# Changes to a minibinder against a chitin-binding type-3 domain-containing protein

The target was a chitin-binding type-3 domain-containing protein, possibly a single domain of it.

Target sequence: MDMIKLAAEMRTALQYFVTTLDAETQLDKMLEIPSMFPAYEVGKAYKVKDVISYGVNSVGDPQLYQVLQDHTSAAEWTPDTATSLYKAIGVTEGGYPVWVQPLGASDAYNTGDIVSHNGTLYISTMDGNVWSPETYPAGWEVYAE

Starting minibinder sequence: SEEEFFKSFGFKNWKNMTLEELEELFKKGLMFLFGMSEEKAEEIMELLKEPIKKVYEKMKKKQ

Computed backbone of the complex, before any changes:
């Protein structure tokens, strides 16, 4: 068995399965695995409720968007600008990402990162921060806009 | 799409596996391909068990 081909097939299958998750009921878990969602592609038929990644948010994670209308994507209408077609998810109205449990050091928060957690904004006081404000309050300070 | 998935990720890889073997394969895929700990991969597999089961049952019907 060609290991490179098997790995590609498994990655494709896993990406298919994550696209079946429902952002209305499973958003917190979807936000923990943003790298598993397929990236925005031009010329692709999207359906309402599809979730894709495009760009990065202010803390360096892939930014996820939910599709709002059935359409075929076009280069002129990117997820970050075409607000009638895509909605950013996992961010507050003020544009702050919600806190999500990092998988490990590669997606940890760093000093100065600002997140929303349970309706309160926090700024990280440390690099390599993999903890929530509840689990390790000393790693975070309440942030006032 | 589901149709593209069935065409590309095929019966050759899956057709003789039990559901439990398939779930274990995908758990190891999460660990190997996405760098998850076993504990995290088990958490993610709980989210994916139902869609995996649906595809598995469709594959068995097409045999």
């Amino acid at each position: 068995m060609d290991m490179i081909k098997l790995a590609a097939e498994m990655r494709t299958a896993l990406q298919y399965f994550v696209t079946t998750l429902d952002a209305e009921t499973q958003l917190d878990k979807m936000l923990e695995i943003p790298s598993m969602f397929p990236a925005y592609e031009v010329g692709k038929a999207y359906k309402v409720k599809d979730v894709i990644s495009y760009g990065v948010n202010s803390v360096g994670d892939p930014q996820l968007y939910q599709v709002l209308q059935d359409h075929t994507s076009a280069a002129e209408w990117t997820p970050d600008t075409a607000t009638s077609l895509y909605k950013a998810i996992g961010v507050t109205e003020g544009g702050y990402p919600v806190w999500v449990q990092p998988l490990g050091a590669s997606d940890a928060y760093n000093t100065g990162d600002i997140v929303s957690h349970n309706g309160t904004l926090y700024i990280s006081t440390m690099d390599g921060n993999v903890w929530s404000p509840e689990t390790y309050p000393a790693g975070w300070e309440v942030y006032a806009e | 799409s589901e149709e593209e998935f069935f065409k590309s990720f095929g019966f050759k890889n899956w057709k003789n596996m039990t559901l439990e073997e398939l779930e274990e394969l995908f758990k190891k895929g999460l660990m190997f391909l996405f760098g998850m700990s076993e504990e995290k991969a088990e958490e993610i597999m709980e989210l994916l068990k139902e869609p995996i089961k649906k595809v598995y049952e469709k594959m068995k019907k097409k045999q």

All structures and binding outcomes described here were predicted by computation, and none was measured in an experiment.

## F5L

The F5L mutant was expected to be a stronger binder than the starting design and became the running best. In binder helix 1, F5 had rested against target A13, Y16 and F17. Leucine kept A13 and Y16 but no longer reached F17, and binder N13 lost its hydrogen bond to target E9. These losses did not explain the gain, although a smaller hydrophobic side chain may have fitted the target helix more easily.

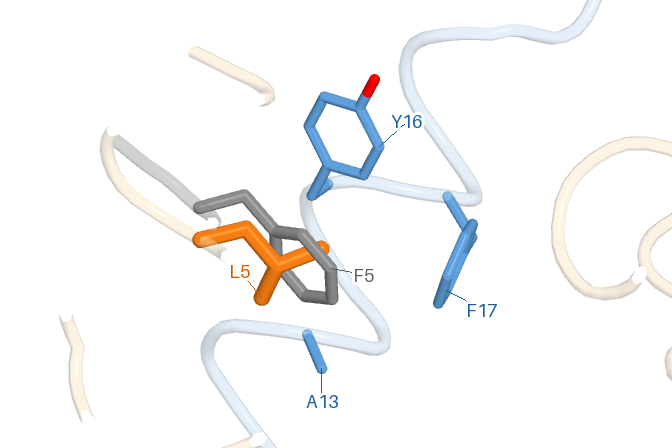
F5L beside target A13, Y16 and F17, with the old side chain in gray, the new one in orange and target residues in blue. These views use one predicted model apiece and draw its polar contacts as dashes; the text follows the consensus of the predictions, so the two can differ.

## N13M

Adding N13M also gave an expected stronger binder, and the change was carried forward. N13, in binder helix 2, had no lasting contact with the target in the running best, whereas methionine brushed target M1 and L6. Elsewhere, binder F9 lost contact with target E9, and binder P51 with target F17. A flexible, nonpolar side chain plausibly suited its hydrophobic neighbors better than an amide, though the new contacts were faint.

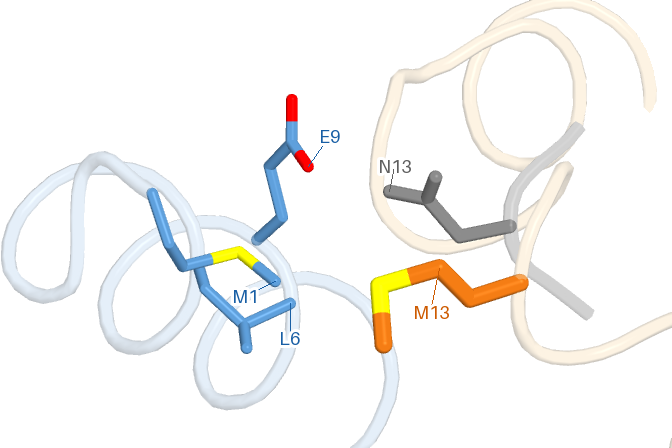
N13M with target M1, L6 and E9.

## G29I

G29I was expected to make a much weaker binder and was discarded. The glycine in binder helix 3 had only grazed target M10 and L14, and isoleucine pressed against both. However, binder L33 lost target M10 and R11, and binder F34 lost target L14, while binder P51 regained target F17. The branched side chain probably acted as a wedge where the helices needed to lie close together.

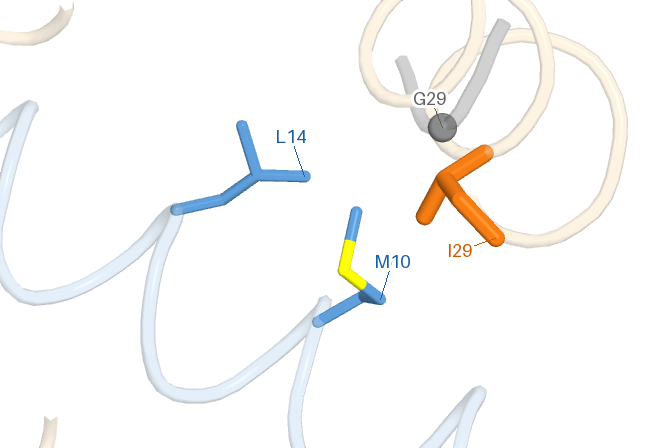
G29I with target M10 and L14.

## K12R+F32K

This double mutant was expected to be a weaker binder than the running best and was not kept. Neither position 12 in binder helix 2 nor position 32 in helix 3 held a consistent target contact, before or after. The interface therefore offered no explanation, though replacing an aromatic ring with a charge might have disturbed the binder's own packing.

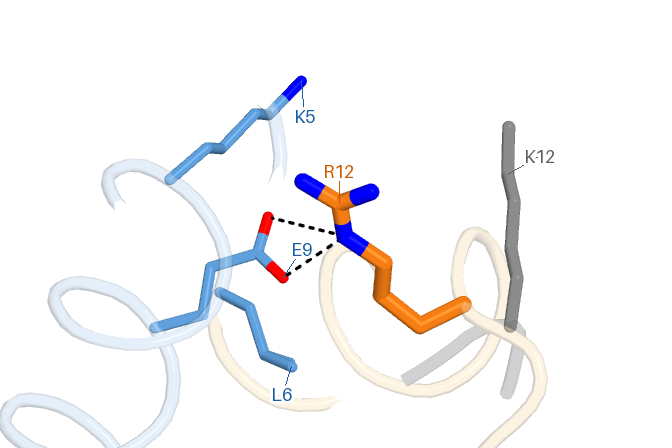
K12R with target K5, L6 and E9.

## S8F

With S8F, the binder was expected to be about as strong as before, and the running best stood. S8, in a binder loop, had touched target E9; phenylalanine spread across L6, E9, M10 and A13. Binder E4, K7 and F11 also picked up target T12, E9 and K5, respectively. The added contacts brought no predicted benefit, perhaps because this end of the binder had to rearrange to make them.

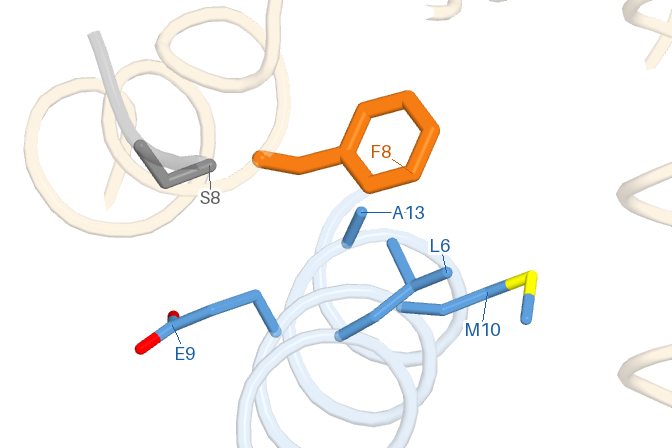
S8F with target L6, E9, M10 and A13, the old binder superimposed on the new pose.

## S8K+K40V

A much weaker binder was expected from S8K+K40V, and both changes were dropped. Lysine at binder position 8 only skimmed target E9 and T12. In binder helix 4, K40 had formed a salt bridge with target E32 and leaned on L103, despite the like charge of target K29 nearby. Valine made none of these contacts, although binder P51 regained target F17. Losing the salt bridge was a plausible cost, but the two changes were not separated.

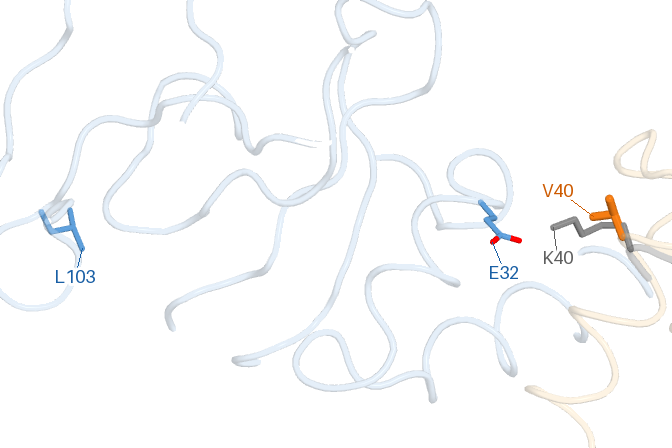
K40V with target E32 and L103.

## M13F+F26I

The M13F+F26I mutant was expected to be a far weaker binder and was set aside. Phenylalanine at binder position 13 settled against target M1 but lost the light touch on L6. In binder helix 3, F26 had spanned target M10, A13, L14 and F17, of which isoleucine retained only F17. Uncovering this hydrophobic patch seemed the likelier cause, though M13F may have contributed.

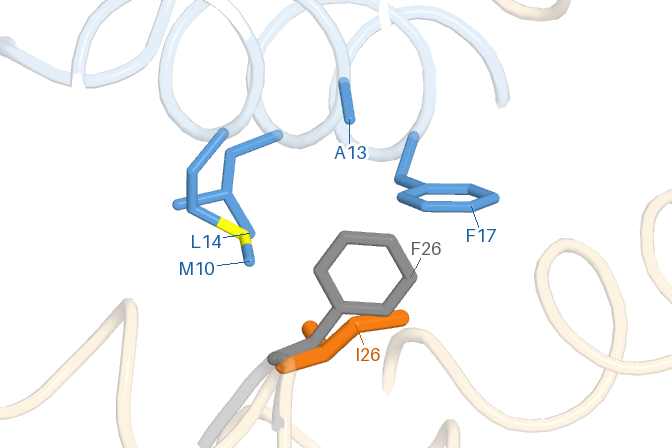
F26I with target M10, A13, L14 and F17.

## I44M

I44M gave an expected weaker binder, so isoleucine was retained. Both side chains, in binder helix 4, lay against target I33. With methionine, binder K40 lost its contact with target L103, while binder P51 regained target F17. The compact, branched isoleucine may have held this part of the helix in place better than a longer, more flexible chain.

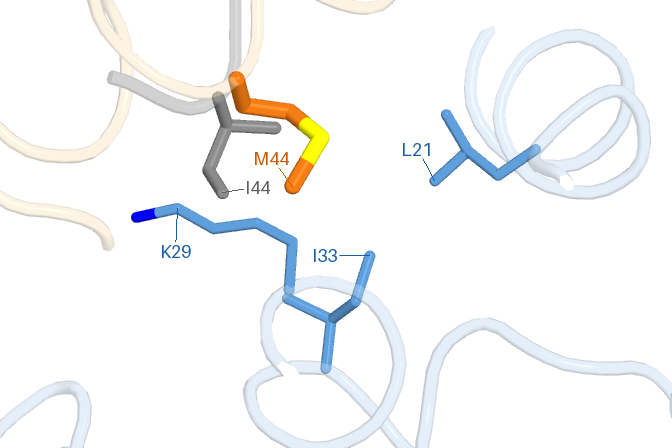
I44M with target L21, K29 and I33.

## L33Y

The binder carrying L33Y was expected to be weaker and did not replace the running best. L33, in binder helix 3, had sat against target M10 and R11. Tyrosine kept M10 but exchanged R11 for A7. Leucine probably fitted the nonpolar parts of the methionine and arginine side chains better than a large, rigid ring did.

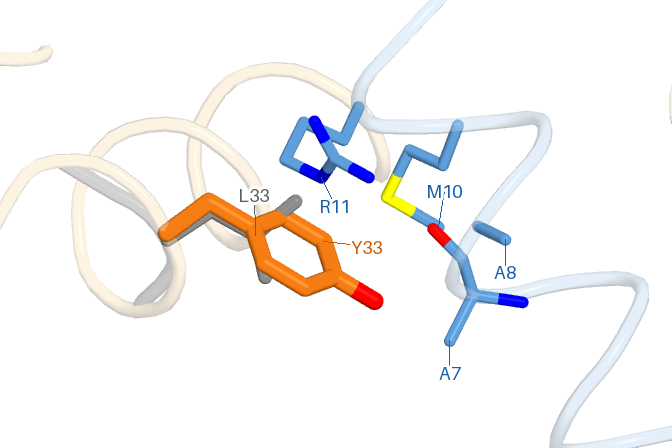
L33Y with target A7, A8, M10 and R11.

## L33F+L48K

Together, L33F and L48K were expected to yield a much weaker binder, and neither was kept. The mutant could not be placed reliably on the target, so its contacts were unknown. Binder L33 had covered target M10 and R11, and L48, in binder helix 4, had nestled among target F17, V18 and L21. Burying a charge in that hydrophobic cluster would be costly, but a ring at position 33 had already been unfavorable, so both changes were suspect.

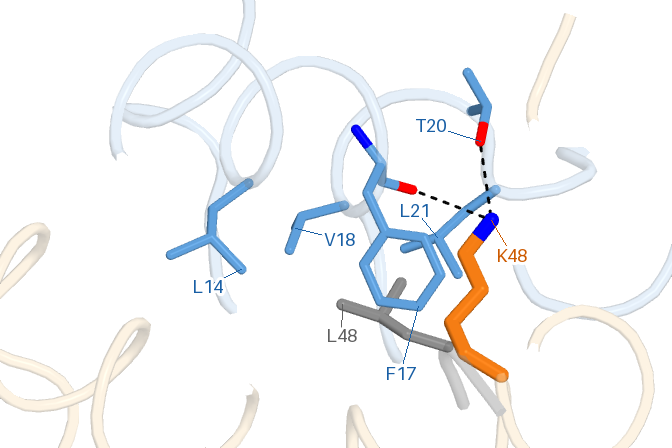
L48K with target L14, F17, V18, T20 and L21.

## F6W

F6W was expected to leave the binder about equally strong and was not adopted. Neither phenylalanine nor tryptophan at this position in binder helix 1 engaged the target persistently. The larger ring appeared to be tolerated without adding anything to the interface.

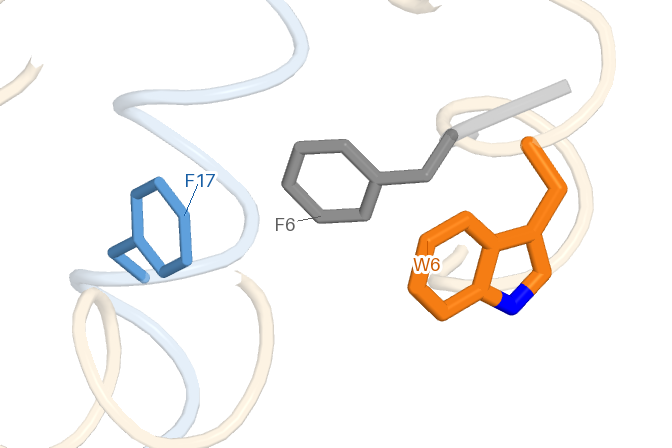
F6W with target F17.

## F34I+L48Y

For F34I+L48Y, the expectation was a much weaker binder, and the running best was unchanged. No dependable binding arrangement emerged. F34, in binder helix 3, had contacted target R11, L14 and M36, while binder L48 had filled the space by target F17, V18 and L21. Isoleucine may have been too short for the first site, or tyrosine too bulky and polar for the second; this mutant could not distinguish the two.

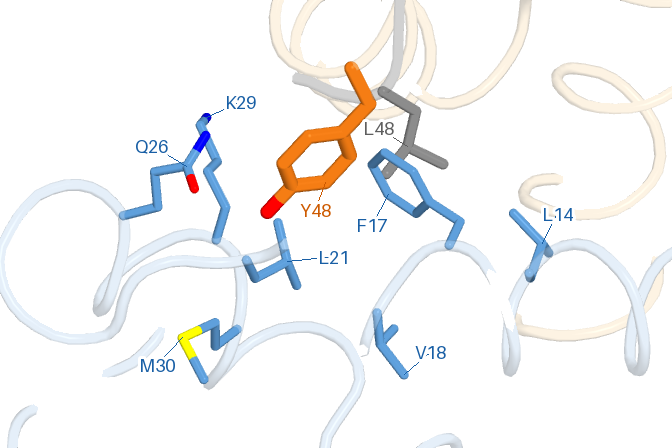
L48Y with target L14, F17, V18, L21, Q26, K29 and M30.

## E2I

The E2I mutant was expected to be neither a stronger nor a weaker binder and was not carried forward. In binder helix 1, E2 had both lain against target Y16 and formed a hydrogen bond with it. Isoleucine preserved only the packing, suggesting that the hydrogen bond was dispensable or that nonpolar contact made up for it.

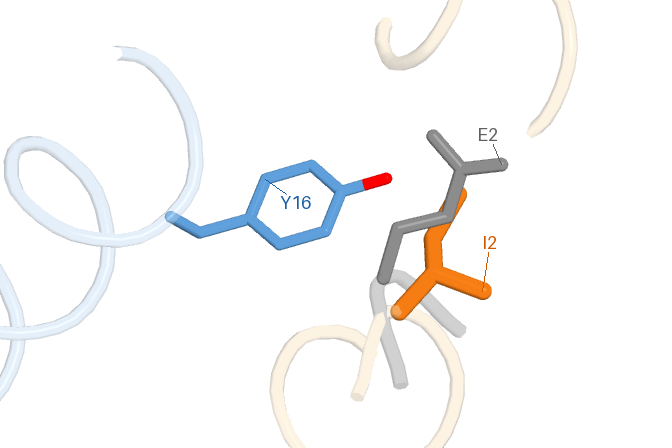
E2I with target Y16.

## M36F+K62R

M36F+K62R was expected to be a stronger binder and became the running best. Binder M36, in the loop between helices 3 and 4, had touched only target L103; phenylalanine also reached target I33 and M36. Position 62, near the binder's C terminus, made no regular target contact as lysine or arginine.

Elsewhere, binder I44 gained target M36 and binder F9 gained target K5. Target K29 was no longer close to the like charge of binder K40, but also lost its salt bridge with binder E43. Fuller coverage of a hydrophobic patch by the new ring was the likeliest source of the gain, although M36F was not tested alone.

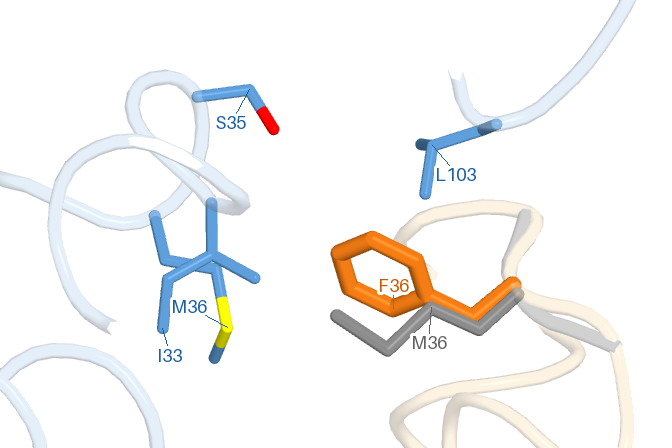
Binder change M36F with target I33, S35, M36 and L103.

## S1V+L48Y

The S1V+L48Y mutant was expected to be a much weaker binder and was discarded. Its position on the target was too uncertain for contacts to be assigned. S1, at the binder's N terminus, had made only glancing contact with target Y16, whereas binder L48 had been seated among target F17, V18 and L21. Every mutant that replaced L48 behaved this way, which implicated that position, though each carried a second change.

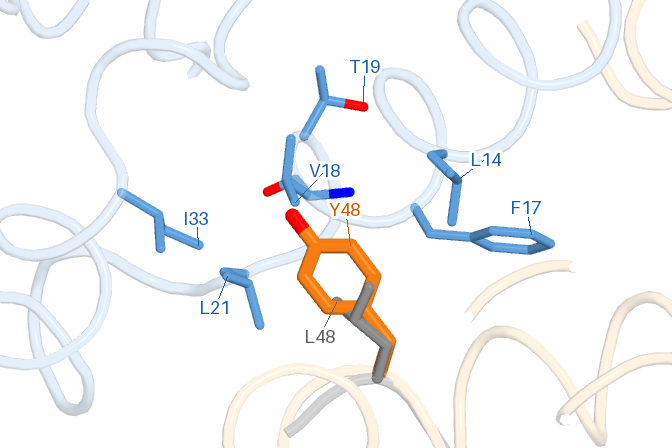
L48Y with target L14, F17, V18, T19, L21 and I33, the mutant superimposed on the earlier design's pose.

## T18S+K61A

An about equally strong binder was expected from T18S+K61A, and the running best was kept. Binder position 18, in a loop, and position 61, late in helix 4, lacked stable target contacts in both designs. Shortening these side chains apparently mattered little.

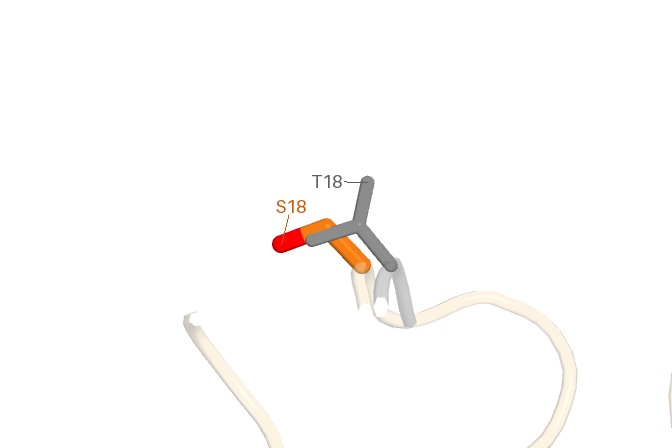
T18S, with no target residue close enough to be drawn.

## K12R

On its own, K12R was expected to give a binder of similar strength and was not retained. The change preserved the positive charge in binder helix 2, and neither side chain held onto the target. This pointed to F32K as the cause of the earlier K12R+F32K result, with the caveat that the running best had since changed.

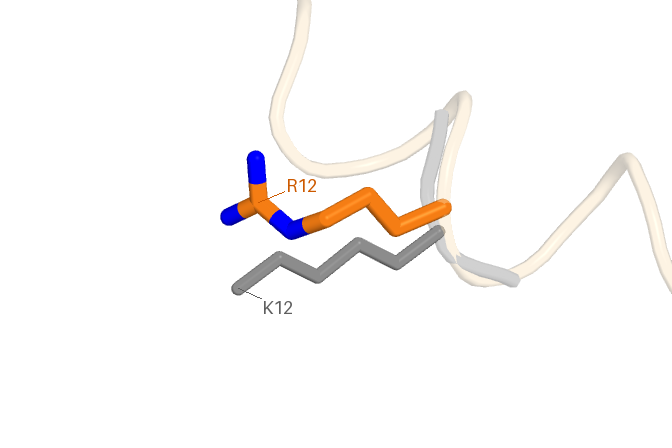
K12R, with no target residue near enough to be shown.

## E2M+V55F

The binder with E2M+V55F was expected to be roughly as strong as the running best, which stayed in place. Like isoleucine before it, methionine at binder position 2 touched target Y16 without the hydrogen bond. In binder helix 4, phenylalanine at position 55 met target F17, as valine had. Binder L5, F9 and P51 gained side-on contact with target T12, E9 and F17, respectively. Meanwhile, binder S8 lost target E9, and binder F9 lost target K5 and its backbone hydrogen bond to E9. The gains and losses may have offset one another.

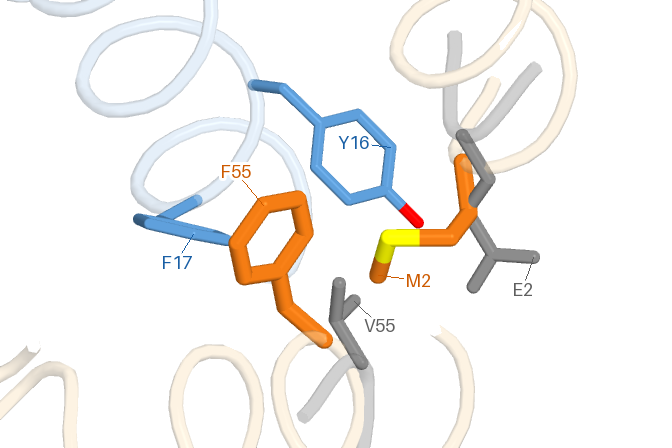
V55F and E2M with target Y16 and F17.

## The final design and what the target favors

The best design overall carried F5L+N13M+M36F+K62R. It was expected to be a much stronger binder than the starting design, and its interface was predicted with confidence.

Final sequence: SEEELFKSFGFKMWKNMTLEELEELFKKGLMFLFGFSEEKAEEIMELLKEPIKKVYEKMKKRQ

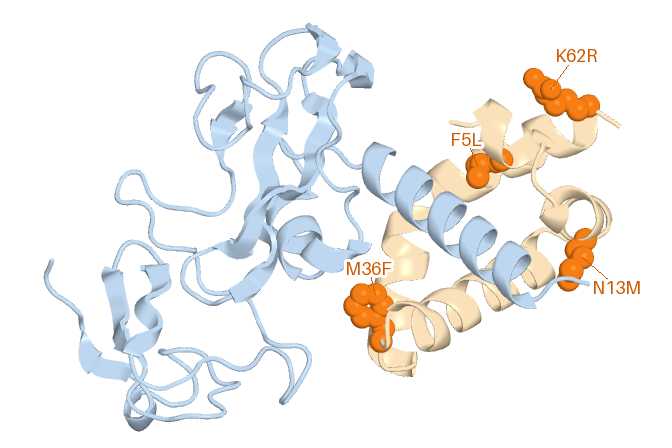
The whole final complex, with the target in pale blue, the binder in pale orange and side chains that differ from the start as orange spheres.

The predictions favored close hydrophobic coverage of the target helix bearing M10, A13, L14 and F17. Binder helix 3 supplied much of it through aromatic F26 and F34 and aliphatic L25, L30 and L33, with glycine at position 29 apparently allowing a close approach. In binder helix 4, leucine at position 48 suited target F17, V18 and L21, with I52 and V55 also covering F17. The patch formed by target I33, M36 and L103 was best served by the design with binder F36 and I44, alongside a salt bridge from binder K40 to target E32. Toward the binder's N terminus, leucine was preferred at position 5, against target A13 and Y16, and methionine at position 13, against target M1 and L6.

The predictions argued against a bulky side chain at binder position 29, a ring at 33 and methionine at 44. With less certainty, because the changes came in pairs, they also disfavored lysine or tyrosine at 48, smaller side chains at 26 and 34, and the loss of K40 or F32. The changes tried at positions 2, 6, 18, 55 and 61 made little predicted difference, nor did K12R alone or the added contacts of S8F. Overall, the models favored side chains that fitted the target's hydrophobic patches without displacing their neighbors.